# Editing a minibinder against a bacterial DUF433 protein

The target is a bacterial DUF433 domain-containing protein, or possibly one domain of it.

Target sequence: MPAVQTGYEHISLDDRKVPIIAGTTMKVVELVQEKIAYGWSAEELHFQHPSLTLGQIYSALAYYADHHDEFDGKIEKVMESVDAMRRSAGPSPLLQRLKAKGLL

Starting binder sequence: NPPPPGASLRERLRSAFDYAREAILEVLENGSPPYQAFIKKHPEAVRPVLNRMLKDGEISRAEFDRIKAVMR

This is the structural model for those sequences.
């Protein structure tokens, strides 16, 4: 079964029960991460994602608001995994070259 | 550098986005297997960055498609 209805217009669950904007490949968490990282409003998100409608964006934000603790906890666990991978990976050769040239 | 312990979710997320950009560039230049592994494991952190890099002209459509193929 592909998508499962959530009771939010424009928001469905994919086959792994991940909230997505229906009819797109965009996961709600992807939009939420940009909102958190940059403090963007729905209108700023729309400017950044002109292929999405405001209805889709507001539905995603409403879904996030109603599941806020679950989303933030999930994002935090992902960040812990990212940080663990960063610690084990060592310095980036590309980043080191850019730092050495003063371009960062 | 990863953010310090106790950093806010916003700070950690911005740092992760910076790392995702680094990983994308490393894969495009060198094919680097550890960065390919990161891209495969954390597509939700990578995809917003990848989309922005294309929109801003930092990478080409061909480069974008190469990273999308890694994410599959």
């Amino acid at each position: 079964m592909p998508a499962v209805q959530t009771g939010y217009e424009h928001i469905s669950l994919d086959d792994r029960k991940v909230p997505i904007i229906a009819g797109t490949t965009m996961k709600v968490v992807e939009l939420v991460q940009e909102k958190i990282a940059y403090g963007w409003s729905a209108e700023e998100l729309h400017f950044q994602h002109p292929s999405l409608t405001l209805g889709q964006i507001y539905s995603a934000l409403a879904y996030y608001a109603d599941h806020h603790d679950e989303f933030d906890g999930k994002i935090e666990k992902v960040m812990e995994s990212v940080d663990a991978m960063r610690r084990s990976a060592g310095p980036s050769p590309l980043l080191q070259r850019l730092k050495a040239k003063g371009l960062l | 550098n990863p953010p310090p312990p106790g950093a806010s979710l916003r700070e950690r997320l911005r740092s992760a986005f910076d790392y995702a950009r680094e990983a994308i560039l490393e894969v495009l230049e060198n094919g680097s297997p550890p960065y390919q592994a990161f891209i495969k494991k954390h597509p939700e952190a990578v995809r917003p960055v990848l989309n922005r890099m294309l929109k801003d002209g930092e990478i080409s459509r061909a480069e974008f498609d190469r990273i999308k193929a890694v994410m599959r």

All structures and binding outcomes here come from calculation, and none has been tested by experiment.

## Binder helices 1 and 2 along the target's C-terminal stretch

Trial 1 makes E22D/E29A in binder helix 1, and predicted binding is about the same as for the starting design. Binder E22 hydrogen-bonds to target S92 and rests against L95, whereas the shorter aspartate holds no lasting contact. Alanine at 29 gives up a salt bridge to target R97. These contacts appear dispensable, and the starting design remains the best design so far.

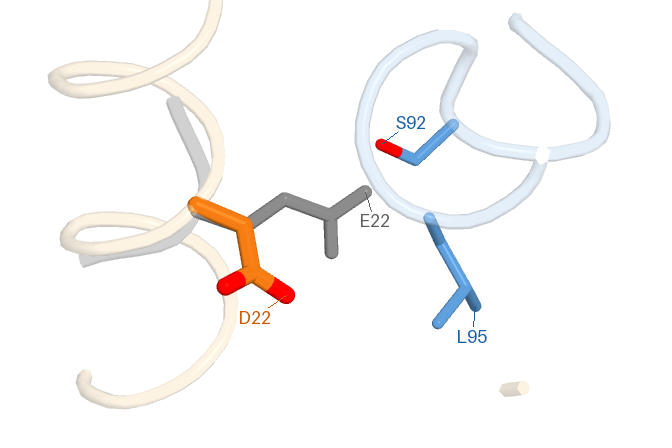
E22D near target S92 and L95, with the old side chain in gray, the new one in orange and target residues in blue. Here and below, any dashes link polar atoms that lie close in one sampled model; the description keeps to bonds found in a majority of the models.

Trial 2 tries E22L, which the calculation neither favors nor disfavors. Leucine cannot make glutamate's hydrogen bond to target S92, and it lies against target L94 instead of L95. Position 22 seems to accept a nonpolar side chain as readily as an acidic one. The edit is not kept.

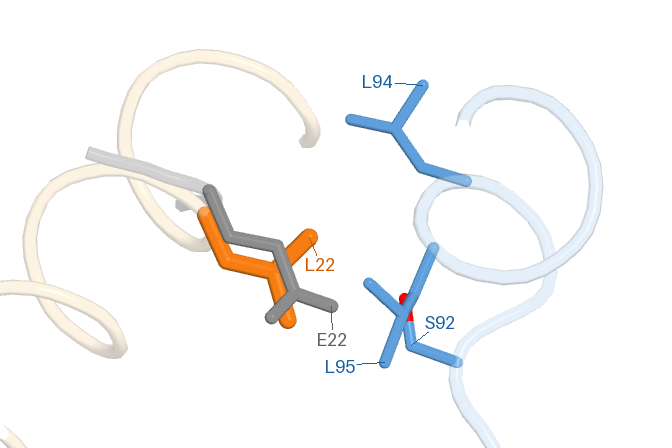
E22L beside target S92, L94 and L95.

Trial 3 pairs edits in helices 1 and 2, S15A/Y35F, and leaves predicted binding essentially unchanged. Each removes a hydroxyl group. Binder A15 still hydrogen-bonds to target R86, using its backbone, and F35 settles against target S92 and P93, where the tyrosine only grazes P91 and S92. Neither hydroxyl looks essential, and neither edit is carried forward.

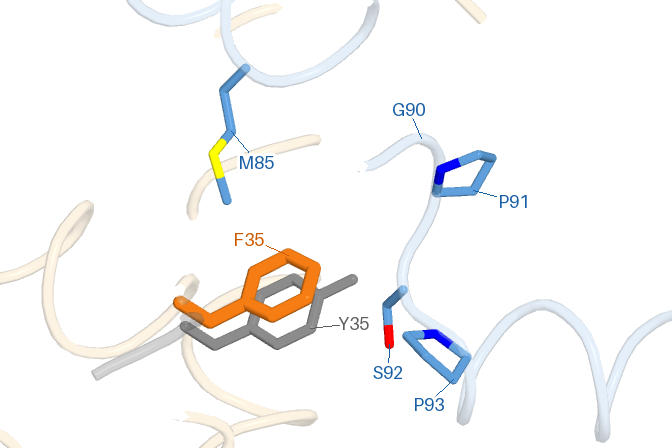
Y35F with target M85 and the stretch from G90 to P93.

In trial 4, R12K in helix 1 gives about the same predicted binding. Like arginine, lysine forms a salt bridge with target E76 and lays its hydrocarbon stem on target M79. Both side chains are long and positively charged, which probably explains why one can stand in for the other. R12 stays.

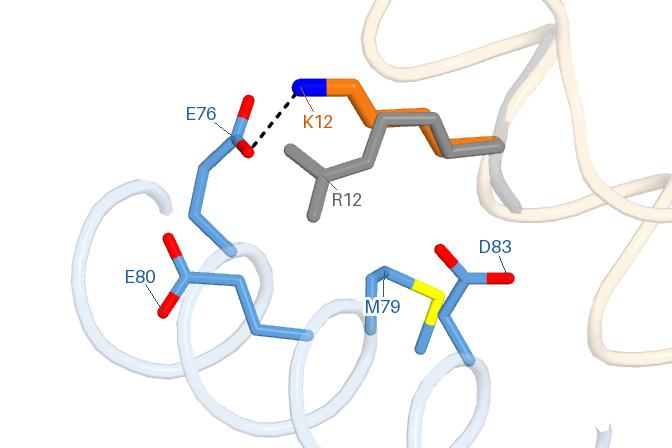
R12K among target E76, M79, E80 and D83.

Trial 5 introduces E22D/E26Q in helix 1, with no appreciable change in predicted binding. Binder D22 again lets go of target S92 and L95. Q26 loses the glutamate's packing against target P93 and L94, along with its hydrogen bond to the L94 backbone. Farther away, the salt bridge from binder R12 to target E76 also disappears, so that particular pairing seems expendable too. The edits are set aside.

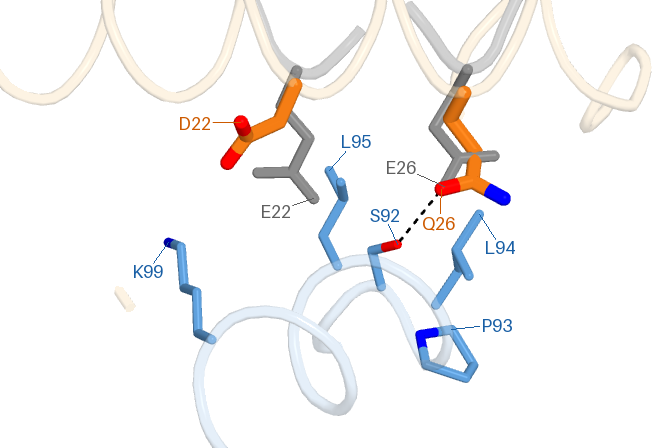
E22D/E26Q facing target S92, P93, L94, L95 and K99.

## Around target A37, Y38 and M79

Trial 6 combines R12V/R52Y, in helices 1 and 3, and predicted binding is far weaker. Valine at 12 still touches target M79 but has no charge to offer E76. Binder R52 forms a salt bridge with target E34 and both hydrogen-bonds to and leans on Y38; tyrosine trades all of this for contact with target W40. Removing positive charge beside acidic target residues, while also leaving Y38, is a plausible cause, though the cost cannot be divided between the edits. Both are discarded.

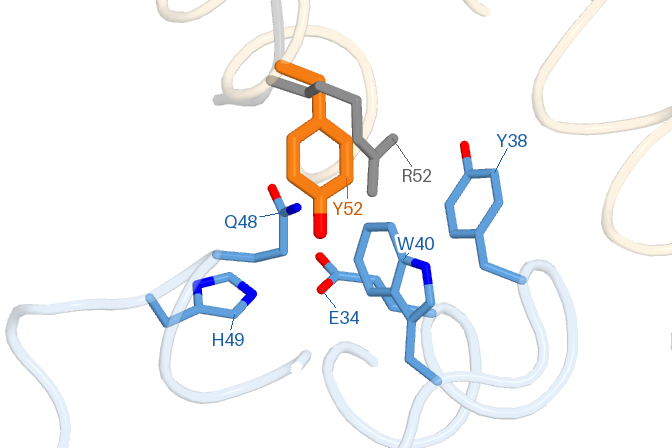
R52Y with target E34, Y38, W40, Q48 and H49.

Trial 7 places R10F/R14L in helix 1 and is disfavored by the calculation. Both binder arginines hydrogen-bond to the backbone of target A37, near the end of a helix, where carbonyl oxygens are often free to accept a donor. Phenylalanine and leucine side chains cannot donate. F10 keeps contact with target A37 but loses I36, and L14 leaves Y38 and only brushes A37. Lost hydrogen bonds and looser packing may both contribute. The arginines stay.

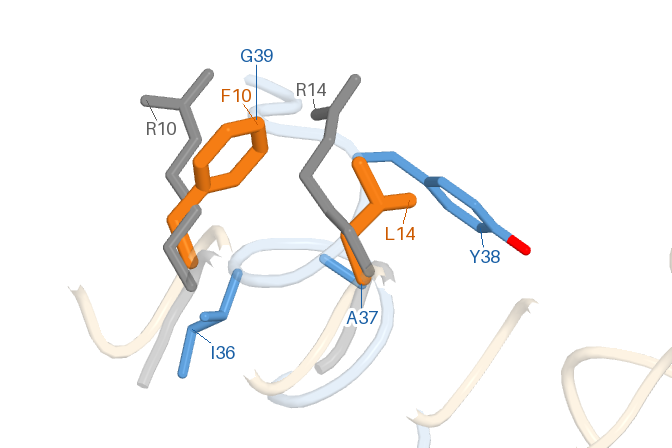
R10F/R14L next to target I36, A37, Y38 and G39.

With S15Y/K41E, in helices 1 and 2, trial 8 comes out level with the best design so far in predicted binding. Binder Y15 keeps a hydrogen bond to target R86 and spreads its ring over M79 and V82. Meanwhile, E41 loses the lysine's contact with target M85, and binder L13 comes away from target M79. The gains and losses may cancel, or all may be minor. The pair is not retained.

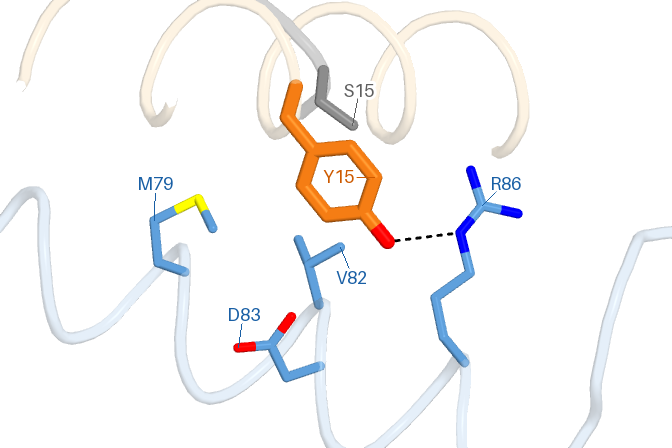
S15Y alongside target M79, V82, D83 and R86.

Trial 9 makes A37Y/R52V in binder helices 2 and 3, and predicted binding holds steady. The binder's own A37 scarcely reaches target M85, and tyrosine there finds no stable partner. V52 loses the salt bridge to target E34 and the hydrogen bond to Y38, but sits against Y38 and W40. A charge at 52 therefore seems optional, which points to R12V, the lost Y38 packing or both as the trouble in trial 6. Neither edit is adopted.

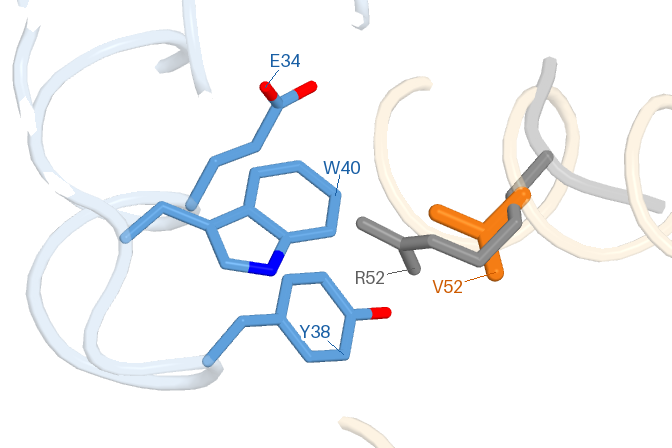
R52V near target E34, Y38 and W40.

For trial 10, the edits are R10W/R52M, in helices 1 and 3, and predicted binding is weaker. Binder W10 preserves the packing against target I36 and A37 and the hydrogen bond to the A37 backbone, so its own contacts do not explain the decline. M52 touches target W40 and abandons E34 and Y38. This fits the idea that position 52 should stay against Y38, although every edit there comes with a second edit. The pair is dropped.

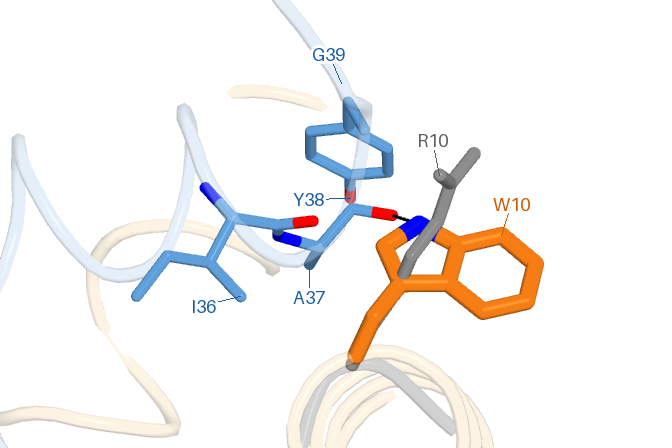
R10W beside target I36, A37, Y38 and G39.

## The target helix at E30 to Y38 and the region around L94

Trial 11 tests N1E/F17Y, at the binder's N terminus and in helix 1, and the calculation shows no preference. Residue 1 hydrogen-bonds to target R86 through its backbone, and that bond survives the change of side chain. Binder Y17 stays on target A37 and Y38 but loses the phenylalanine's contacts with Q33 and E34. Either aromatic ring appears adequate here. The best design so far is unchanged.

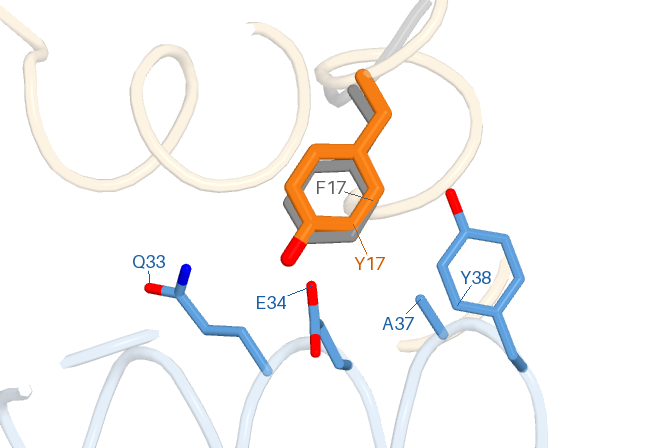
F17Y with target Q33, E34, A37 and Y38.

Trial 12 makes the single helix 1 edit E26A, and predicted binding stays much the same. Alanine loses the contacts with target P93 and L94, including the hydrogen bond to the L94 backbone. Together with trials 1 and 5, this suggests that the far end of binder helix 1 contributes little. E26 remains.

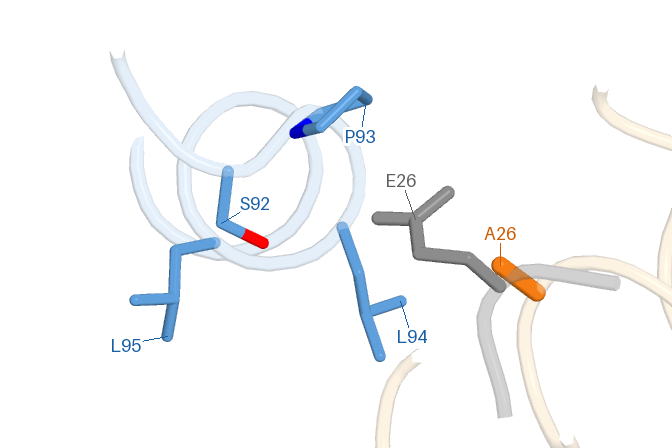
E26A opposite target S92, P93, L94 and L95.

In trial 13, Y35P/R47K in helices 2 and 3 is neither favored nor disfavored by the calculation. Binder Y35 has only glancing contacts with the target, and proline has no steady ones. K47 preserves the arginine's salt bridge and packing with target E30, adds a hydrogen bond to the T25 backbone and no longer sits close to the positive K27. That looks like a tidier arrangement, yet the pair brings no predicted gain and is not kept.

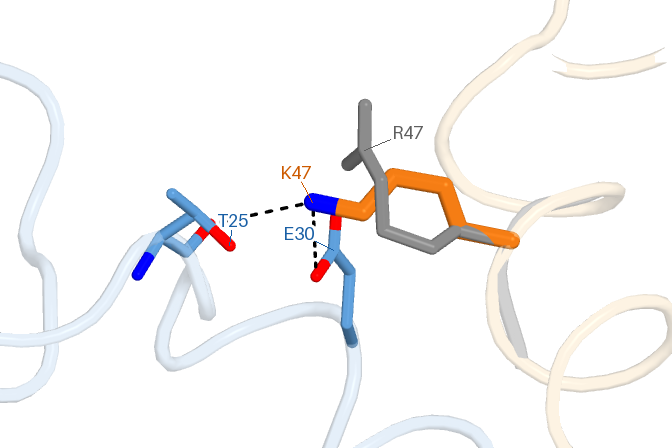
R47K with target T25 and E30.

## The target surface from Q33 and I36 across to M79 and M85

Trial 14 applies L13S/K55E, in helices 1 and 3, and predicted binding weakens. Binder L13 nestles among target Q33, I36, A37, I75 and M79, a largely nonpolar patch spanning two helices. The small, polar serine reaches only A37. At 55, glutamate loses the lysine's hydrogen bonds to the side chain and backbone of target Q48. Leaving the patch unfilled is a likely cost, but K55E may share the responsibility. Both edits are left behind.

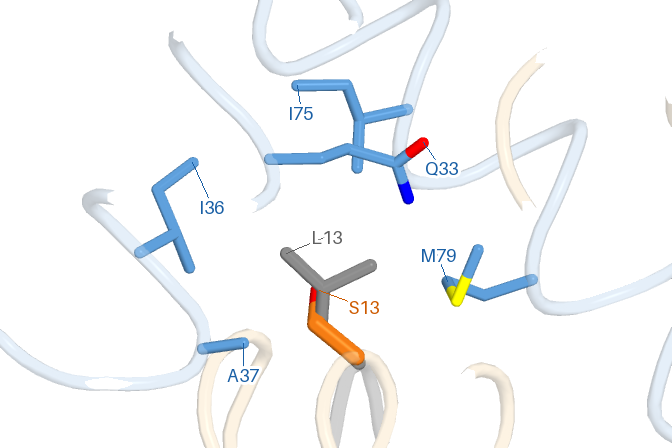
L13S amid target Q33, I36, A37, I75 and M79.

Trial 15 brings F17V/E44R into helices 1 and 3, and the calculation disfavors it. The ring of binder F17 spans target Q33, E34, A37 and Y38, while valine touches only Y38. Binder R44 gains a salt bridge to target E30, but the backbone hydrogen bond from this position to Q33 is gone. Since tyrosine is tolerated at 17, losing the broad ring is a reasonable suspect, though the edits are not tested apart. Neither goes forward.

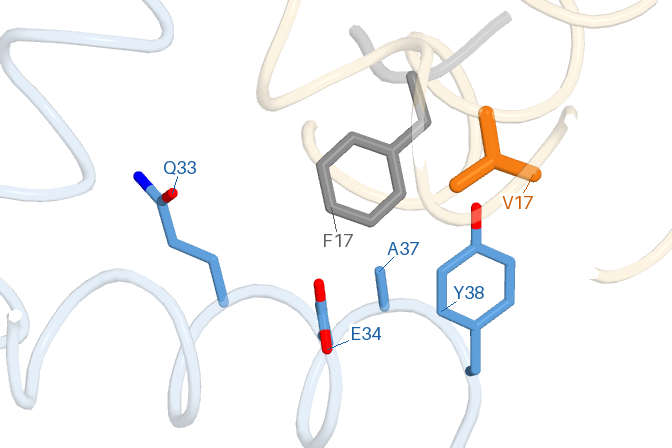
F17V facing target Q33, E34, A37 and Y38.

Trial 16 makes L13I alone in helix 1, and predicted binding is stronger. Isoleucine touches the same target residues as leucine: Q33, I36, A37, I75 and M79. The contacts thus do not explain the gain. Isoleucine is equal in size but branches closer to the backbone, and that shape may fit the patch more snugly. The edit is kept, and this variant becomes the best design so far.

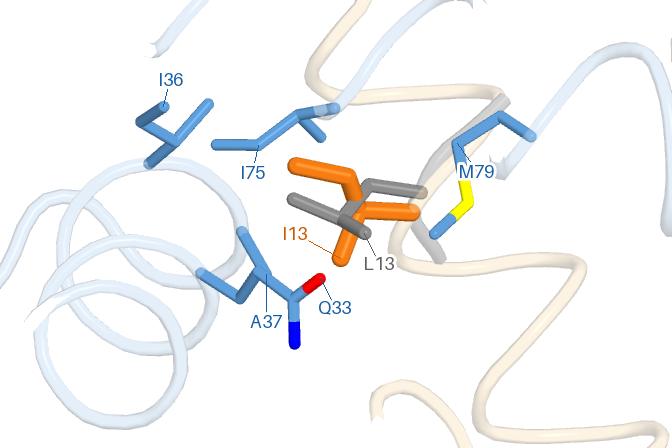
L13I amid target Q33, I36, A37, I75 and M79.

Trial 17 adds N1G/H42F to the L13I design, at the N terminus and in the loop between helices 2 and 3, and is favored by the calculation. Binder G1 retains the backbone hydrogen bond to target R86. F42 gives up the histidine's hydrogen bond to target S81, keeps its packing against S81 and V82, and extends to M85. A larger, nonpolar ring plausibly suits this valine and methionine surface, though its effect cannot be separated from that of N1G. Elsewhere, binder R12 gains a salt bridge to target E80, and binder K55 loses its hydrogen bond to the backbone of target Q48. Both edits are carried forward.

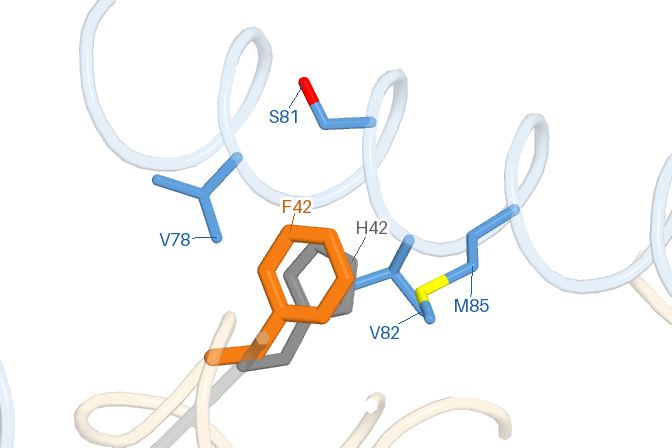
H42F next to target V78, S81, V82 and M85.

## The whole interface

The best design overall carries N1G/L13I/H42F. Its predicted binding is far stronger than that of the starting design, and its interface is modelled with confidence.

Final binder sequence: GPPPPGASLRERIRSAFDYAREAILEVLENGSPPYQAFIKKFPEAVRPVLNRMLKDGEISRAEFDRIKAVMR

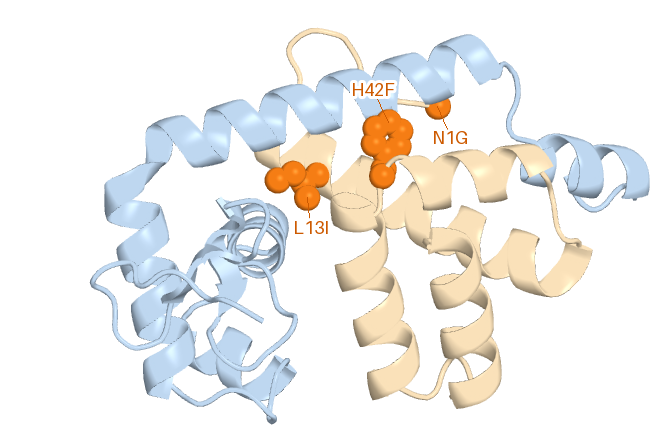
The final complex, with the target in pale blue, the binder in pale orange and the side chains that differ from the start as orange spheres.

The predictions favor a binder that covers the target's nonpolar helical surfaces with well-fitted side chains. The clearest case is binder position 13, where isoleucine is preferred to leucine against target I36, A37, I75 and M79. Paired edits suggest an aromatic ring at 17, over target A37 and Y38, and phenylalanine at 42, against target V82 and M85.

Around that core, and again judging mostly from paired edits, the predictions favor keeping arginines at binder positions 10 and 14 near target A37, a long positive side chain at 12 near target E76 and E80, and a residue at 52 that stays against target Y38, as arginine and valine do. Binder positions 15, 22, 26, 29 and 35 tolerate the replacements tried, even when hydrogen bonds or salt bridges are lost.

The changes to avoid are those found in the disfavored pairs: a small polar residue at 13 with a reversed charge at 55, a small side chain at 17 with arginine at 44, hydrophobic replacements for the arginines at 10, 12 and 14, and side chains at 52 that lose touch with target Y38.